# A helical minibinder on the ROR-alpha ligand-binding domain

The binder covers a largely helical surface on the ligand-binding domain of the human nuclear receptor ROR-alpha, where a hydrophobic patch is bordered by charged and polar side chains. All structures and outcomes here are computed predictions, untested by experiment.

Target sequence: ELEHLAQNISKSHLETCQYLREELQQITWQTFLQEEIENYQNKQREVMWQLCAIKITEAIQYVVEFAKRIDGFMELCQNDQIVLLKAGSLEVVFIRMCRAFDSQNNTVYFDGKYASPDVFKSLGCEDFISFVFEFGKSLCSMHLTEDEIALFSAFVLMSADRSWLQEKVKIEKLQQKIQLALQHVLQKNHREDGILTKLICKVSTLRALCGRHTEKLMAFKAIYPDIVRLHFPPLYKEL

Starting binder, 64 residues: MNLSPEDLAEYQRRSRALFLAFLSRQFAIAIASDDRAEINRQTDEADREHEVDMARLADEMRRR

Predicted starting complex, target first:
């Protein structure tokens, strides 16, 4: 039963991961030239925000497809499906980012190539970008396999402590099964003692990261409300 | 807009309710369909409907 759940979640992840990890790892050498970095830095702030909003929205849509394929998710009431995805989809996006992160060069796959923090300077969010890269480096250092990433993503998504959930006990039981499946996979992969605890401790960092994103989006909307209204993807506008 | 404190509080409450409904609608559309083009069409339609609802709220507050 645990192996079946682990296989279901791992398959769901692989079908919805946007990019194959092998492909991402083969192209880490494709970084932006200095001229290209300068072009990103010279973009108007609102243009760079719109580009990033589009990329995040695409990633969230893949997370929605991931959730739909997890045994038990579609059996939750519609309210709870929406609440879990509203609260957790960006968290899973940040987890999945580690697959596209090169910690040696401090770069992340963005817009066709691997980008250093310098690429994002025109956003005006240097502290947030630093936090994102620190999180990526932290998670990357754990050397998670695809099935470990899949199970941790599902664990984070099925959080019963979200406000406005109607079937909290049902979600708690599903998350407990997912945690056991993650532990099983970690044991099968011969992971070091304490790795599960370290992963679970990352949840608070994920929530801080998503809270910081919300703060930056709110600040941007206060300055550029018409840009958000007219040009941001609808899914991202109130994230 | 130059509203009384009471009218401003009502505007903020109703505006927040509209935005919460909008975000929920967007995720509901994404959950319901596997077709990216259909998701895009429905999210654009919902976006237009939200704009109409916000405009109606603004007009109601102006008449006070």
């Amino acid at each position: 039963e645990l192996e079946h759940l682990a296989q279901n979640i791992s398959k769901s992840h692989l079908e919805t991961c946007q990019y194959l990890r092998e492909e991402l790892q083969q192209i880490t050498w494709q970084t932006f030239l200095q001229e290209e970095i300068e072009n990103y830095q010279n973009k108007q702030r609102e243009v760079m925000w719109q580009l990033c909003a589009i990329k995040i929205t695409e990633a969230i849509q893949y997370v929605v497809e991931f959730a739909k394929r997890i045994d038990g998710f579609m059996e939750l009431c519609q309210n709870d499906q929406i609440v879990l995805l509203k609260a957790g989809s960006l968290e899973v996006v940040f987890i999945r980012m580690c697959r596209a992160f090169d910690s040696q060069n401090n770069t992340v796959y963005f817009d066709g190539k691997y980008a250093s923090p310098d690429v994002f300077k025109s956003l005006g969010c240097e502290d947030f970008i630093s936090f994102v890269f620190e999180f990526g480096k932290s998670l990357c250092s754990m050397h998670l396999t695809e099935d470990e990433i899949a199970l941790f993503s599902a664990f984070v998504l099925m959080s019963a402590d979200r406000s406005w959930l109607q079937e909290k006990v049902k979600i708690e039981k599903l998350q407990q099964k997912i945690q056991l499946a993650l532990q099983h996979v970690l044991q099968k992969n011969h992971r070091e003692d304490g790795i599960l605890t370290k992963l679970i401790c990352k949840v608070s960092t994920l929530r801080a990261l998503c809270g910081r994103h919300t703060e930056k989006l709110m600040a941007f909307k206060a300055i550029y409300p018409d840009i958000v209204r007219l040009h941001f993807p609808p899914l991202y506008k109130e994230l | 807009m130059n509203l009384s404190p009471e009218d401003l509080a009502e505007y903020q409450r109703r505006s927040r309710a509209l935005f919460l409904a909008f975000l929920s609608r967007q995720f509901a559309i994404a959950i319901a369909s596997d077709d990216r083009a259909e998701i895009n069409r429905q999210t654009d339609e919902a976006d237009r409907e939200h704009e109409v609802d916000m405009a109606r709220l603004a007009d109601e507050m102006r008449r006070r």

The binder's first helix places Phe27 and Ile31 on the patch, which includes target Val64, Ile82, Leu85 and Leu235. A loop passes target Lys68, and the second helix runs by target Gln61, Pro234 and Arg229. Each trial changes the template, meaning the best binder so far, and is compared with it.

## The helices beside target Pro234 and Glu238

Trial 1. Q26I is likely neutral for predicted binding, so the template stays. Glutamine and isoleucine at this first-helix position both rest against target Pro234 and Leu235, suggesting that the amide is dispensable.

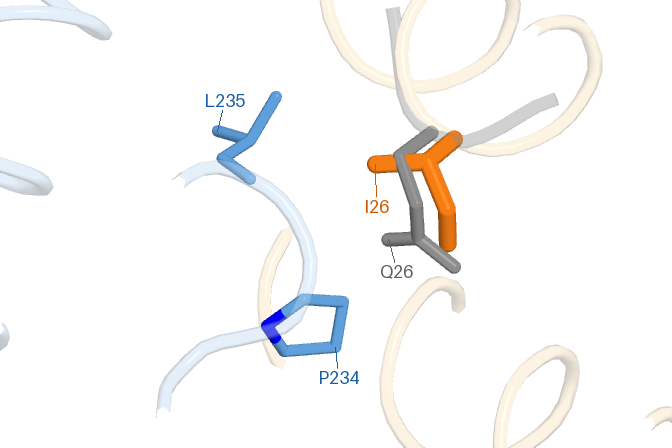
Q26I beside target Pro234 and Leu235, with the old side chain in gray, the new one in orange and target residues in blue. In every panel, a dashed line is a polar contact in that particular model; a bond that most other predictions lack is treated as absent in the text.

Trial 2. With L23Q, the binder is predicted to outperform the template by a wide margin. Gln23, on the first helix, keeps the leucine's contacts with target Lys86 and Glu238 and adds a hydrogen bond to the Glu238 backbone. That bond, in a charged neighborhood, plausibly explains the gain. The change is carried forward.

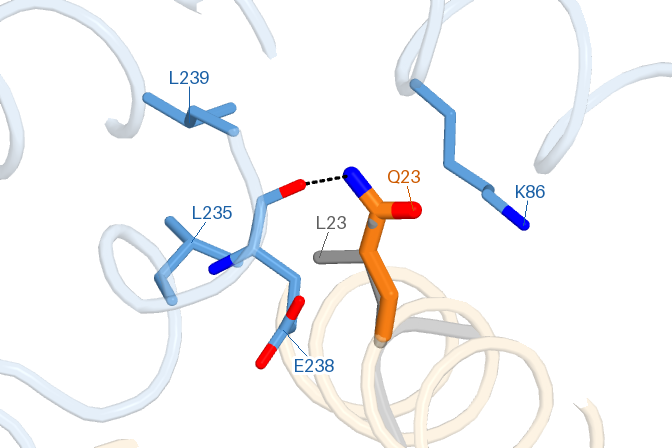
L23Q with target Lys86, Leu235, Glu238 and Leu239.

Trial 3. For the binder carrying F22Q, modelled association is on par with the template, which is retained. Phe22 on the first helix lies against target Pro234, Lys237 and Glu238, whereas glutamine only grazes Pro234. A new salt bridge from binder Arg16 to target Glu238 may compensate, or the ring may contribute little.

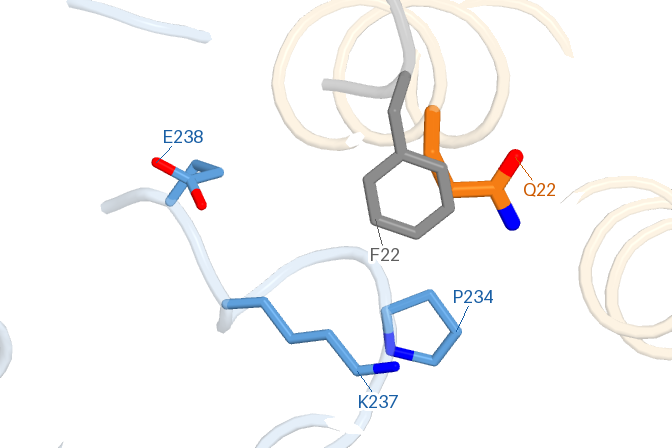
F22Q near target Pro234, Lys237 and Glu238.

Trial 4. The second helix receives D44E/D47Y, and the predicted outcome is a steep decline. Binder Asp47 touches target Pro234 and forms a salt bridge with Lys237; tyrosine trades both for a hydrogen bond to the target Arg229 backbone. Binder position 44 loses its marginal contact with Pro234. The lost charge pair may matter, but it also disappears without penalty in trial 3, and neither change is tested alone. Both are dropped.

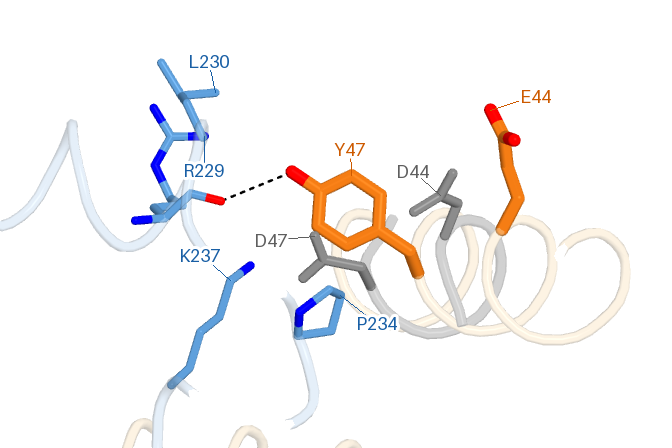
D44E/D47Y with target Arg229, Leu230, Pro234 and Lys237.

## The hydrophobic patch and its rim

Trial 5. Q26W is expected to be neutral for binding and is not kept. The indole retains the glutamine's contact with target Leu235 and reaches Gln61 instead of Pro234, while binder Gln23 loses its hold on target Glu238. Position 26 appears to accept bulk without net benefit.

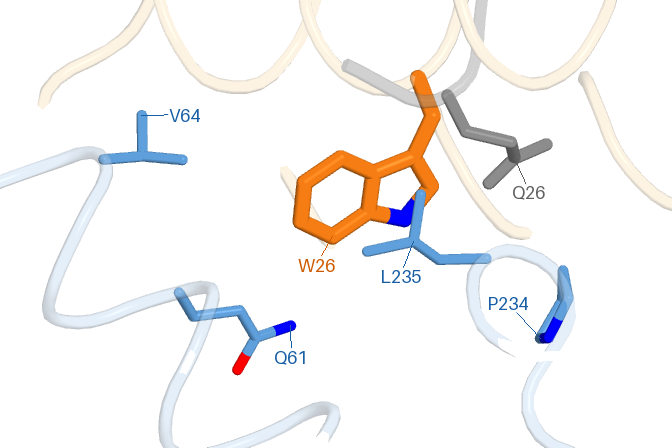
Q26W among target Gln61, Val64, Pro234 and Leu235.

Trial 6. Assessed with I31L, the binder performs like the template in the model, and Ile31 stays. At the end of the first helix, leucine preserves the backbone hydrogen bond to target Lys68 and the contacts with Gln81, Ile82 and Leu85. It leaves target Met74 and meets Val64 and Phe73, so either aliphatic shape seems to fit.

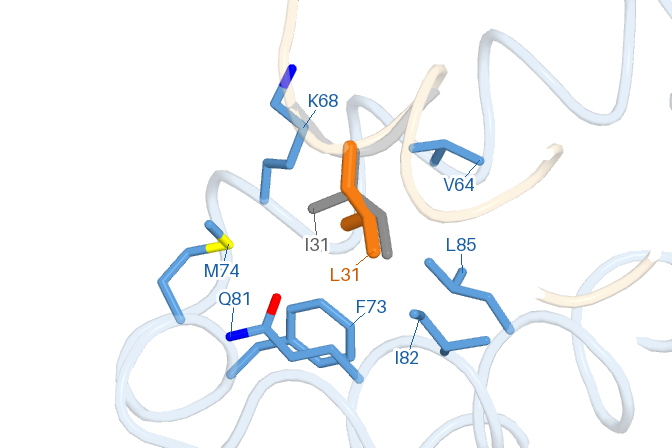
I31L surrounded by target Val64, Lys68, Phe73, Met74, Gln81, Ile82 and Leu85.

Trial 7. With R36L, predicted association matches that of the template, which stands. Arg36 on the second helix donates a hydrogen bond to target Gln61, a residue that leucine scarcely reaches. The bond appears to be worth little.

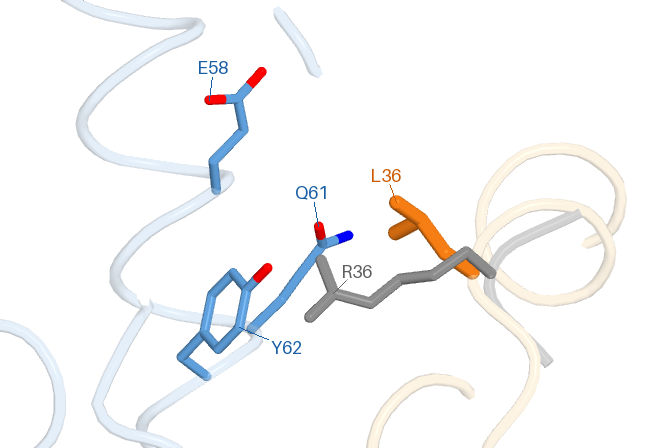
R36L near target Glu58, Gln61 and Tyr62.

Trial 8. The change is S24W, and predicted binding declines. Ser24 on the first helix hydrogen-bonds to target Lys86; tryptophan instead leans on target Gln78 and Ile82. Binder Ala28 loses target Ile82 and binder Phe27 loses target Ile60, suggesting that the large ring disturbs the seating of the helix. Serine is retained.

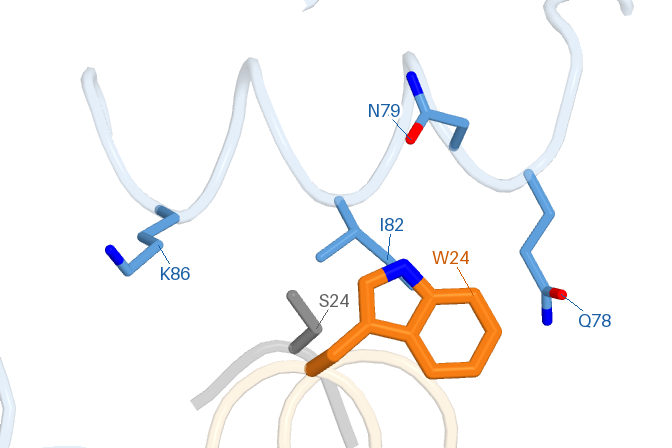
S24W with target Gln78, Asn79, Ile82 and Lys86.

## The flanks at target Lys86 and Pro234

Trial 9. L20D/Q23L is predicted to benefit binding and becomes the template. On the first helix, Leu20 only brushes target Lys86, whereas Asp20 makes a backbone hydrogen bond to it and brings a negative charge nearby. Binder Leu23 still touches target Lys86 and Glu238 but lacks the glutamine's hydrogen bond, and binder Phe27 gains target Ser89.

Because position 23 reverts, this binder differs from the start only by L20D, which therefore accounts for its advantage over the start. Charge complementarity is a plausible reason. Asp20 and Gln23 are not tested together.

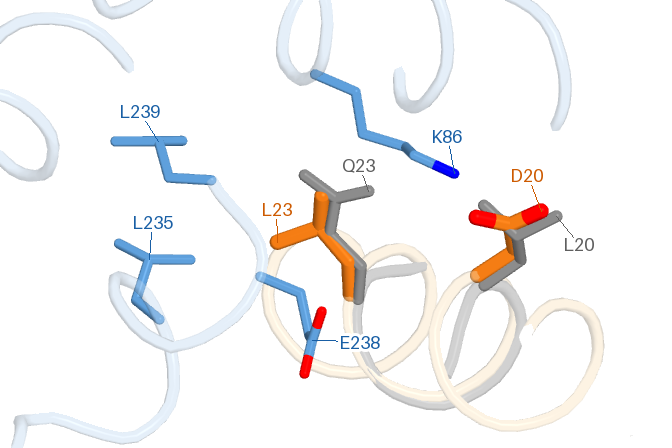
L20D/Q23L beside target Lys86, Leu235, Glu238 and Leu239.

Trial 10. Carrying F22E/T43I, the binder is computed to underperform the template slightly, so the pair is set aside. Glu22 gives up the ring's contacts with target Pro234 and Lys237. On the second helix, Ile43 keeps the threonine's contact with target Pro234 and adds Leu235. A carboxylate near target Glu238 could be unfavorable, but the two effects cannot be separated.

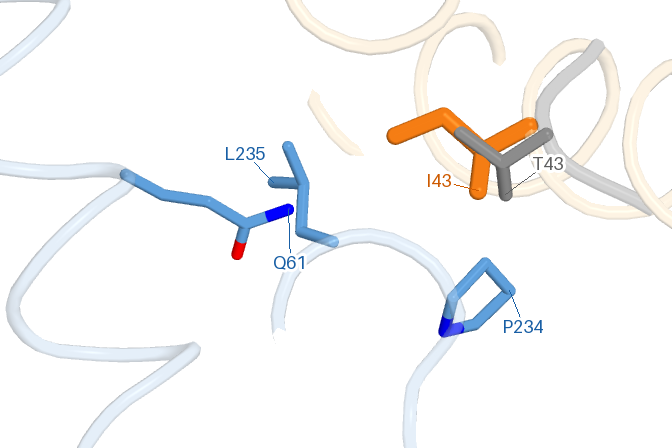
T43I with target Gln61, Pro234 and Leu235.

## The loop and its neighboring helices

Trial 11. For the binder carrying S33D, computed association is level with the template, and the change is not adopted. Both loop residues hydrogen-bond to target Lys68 through the backbone, and the added carboxylate forms no salt bridge with it. New salt bridges elsewhere, including binder Asp20 to target Lys86, bring no net gain.

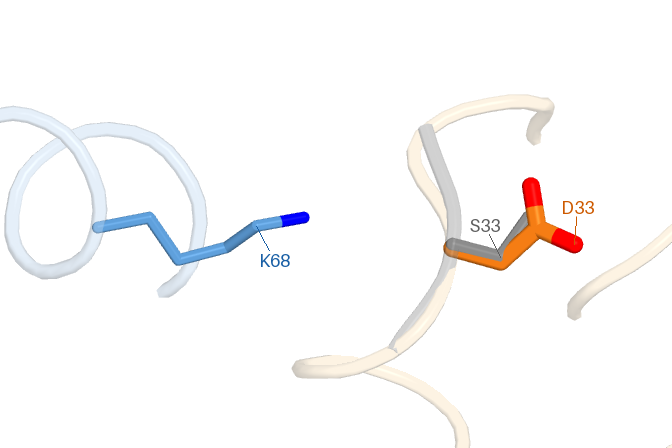
S33D beside target Lys68.

Trial 12. A30K is introduced, with no predicted difference in binding, and the template holds. Ala30, late in the first helix, touches target Val64. Lysine instead extends to target Gln61 and Leu235 and bonds to Lys68 through its backbone. Losses elsewhere, including binder Phe27 against target Leu239, may cancel these additions.

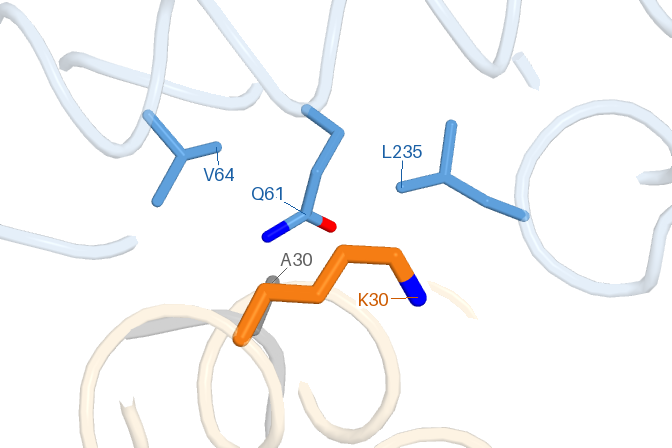
A30K with target Gln61, Val64 and Leu235.

Trial 13. I31Y is predicted to be strongly detrimental to binding and is discarded. Binder Ile31 nestles among target Met74, Gln81, Ile82 and Leu85. The tyrosine variant cannot be placed reliably, so its contacts offer no explanation. Since leucine is tolerated, the phenol ring may be too large or too polar for this pocket.

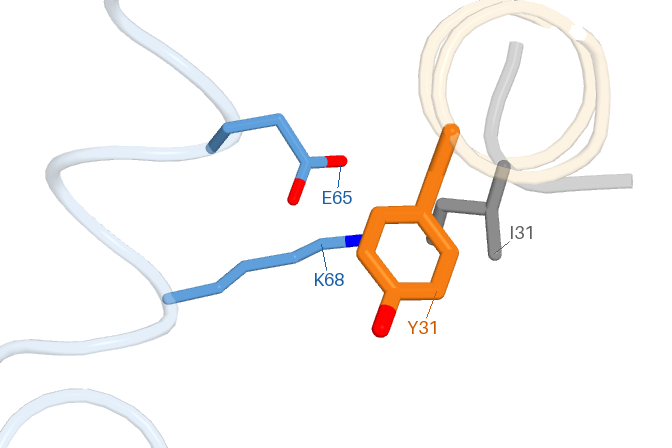
I31Y near target Glu65 and Lys68, with the old binder laid onto the new pose.

Trial 14. With F22A/R36Y, the binder is expected to perform like the template, which remains in place. Ala22 loses the ring's contacts with target Pro234 and Lys237, and Tyr36 loses the arginine's contact with target Gln61. As in trials 3 and 7, both binder positions look peripheral.

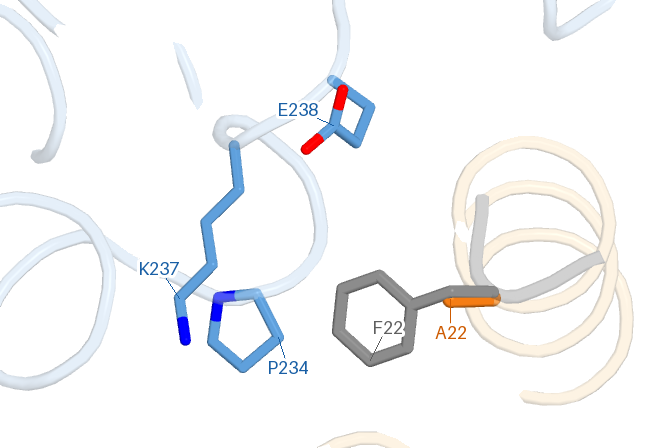
F22A near target Pro234, Lys237 and Glu238.

Trial 15. For the binder carrying S33G, predicted association is slightly favored over the template, and the change is carried forward. Glycine keeps the backbone hydrogen bond to target Lys68, while binder Asp20 loses its bond to target Lys86. The contacts do not explain the gain; glycine may adopt the loop's turn more easily than serine or aspartate.

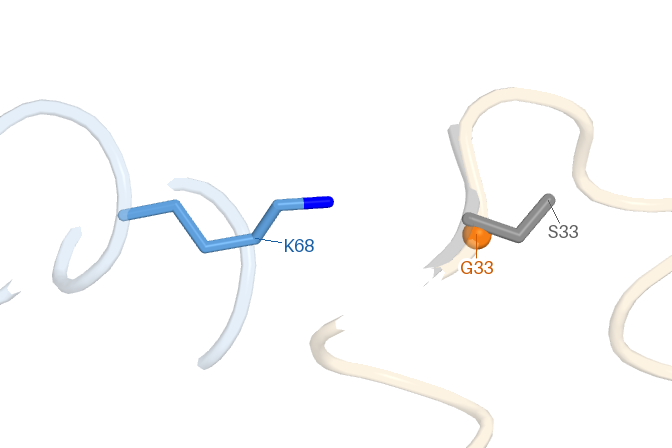
S33G beside target Lys68.

Trial 16. A30M is made, and modelled binding is essentially unchanged, so alanine stays. Methionine retains target Val64, adds Gln61 and Leu235, and forms a backbone hydrogen bond to Lys68. Binder Phe22, Phe27 and Thr43 each lose some contact, so extra length again seems only to redistribute the packing.

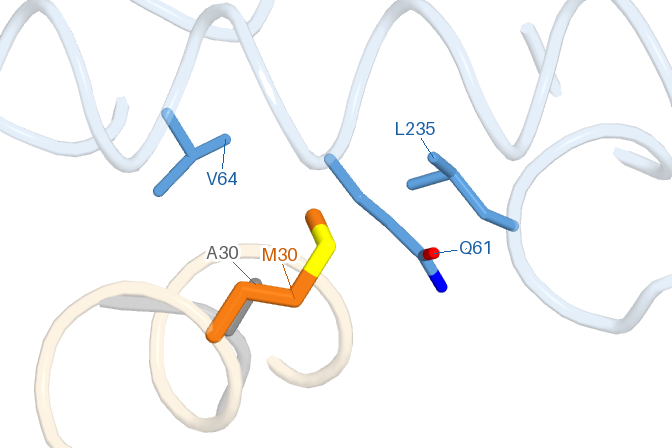
A30M with target Gln61, Val64 and Leu235.

## The interface as a whole

The best design is the binder from trial 15, which carries L20D/S33G relative to the start. It is predicted to bind far better than the starting binder, with moderate confidence in the modelled interface.

Final binder: MNLSPEDLAEYQRRSRALFDAFLSRQFAIAIAGDDRAEINRQTDEADREHEVDMARLADEMRRR

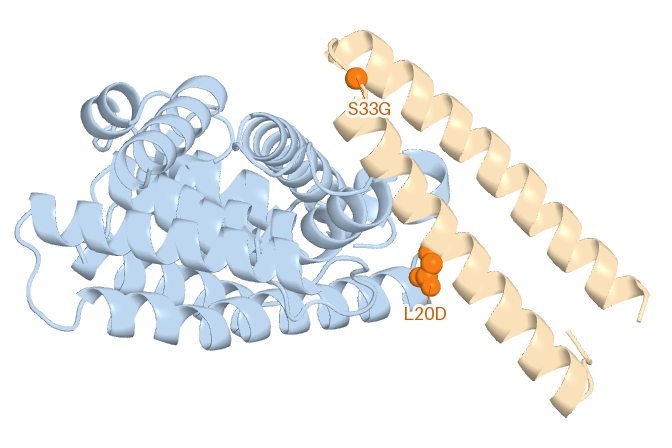
The final complex, with the target in pale blue, the binder in pale orange and L20D/S33G marked by orange spheres.

The predictions favor a hydrophobic center built on binder Phe27 and Ile31. Phe27 spans target Ile60, Val64, Leu85, Leu235 and Leu239, although it is never varied and its importance is inferred from contacts. Position 31 suits a medium aliphatic side chain, isoleucine or leucine.

Around this center, the models favor a polar residue near target Lys86 and Glu238: binder Gln23 or, better, Asp20, even though Asp20 has no steady contact in the final model. They also favor serine over tryptophan at binder position 24 and, slightly, glycine at 33, whose backbone meets target Lys68. Binder Asp47 and Glu51 supply acidic partners for target Lys237 and Arg229.

Binder positions 22, 26, 30 and 36 tolerate several replacements without predicted gain. The changes to avoid are chiefly I31Y and the pair D44E/D47Y, then S24W and, more mildly, F22E/T43I.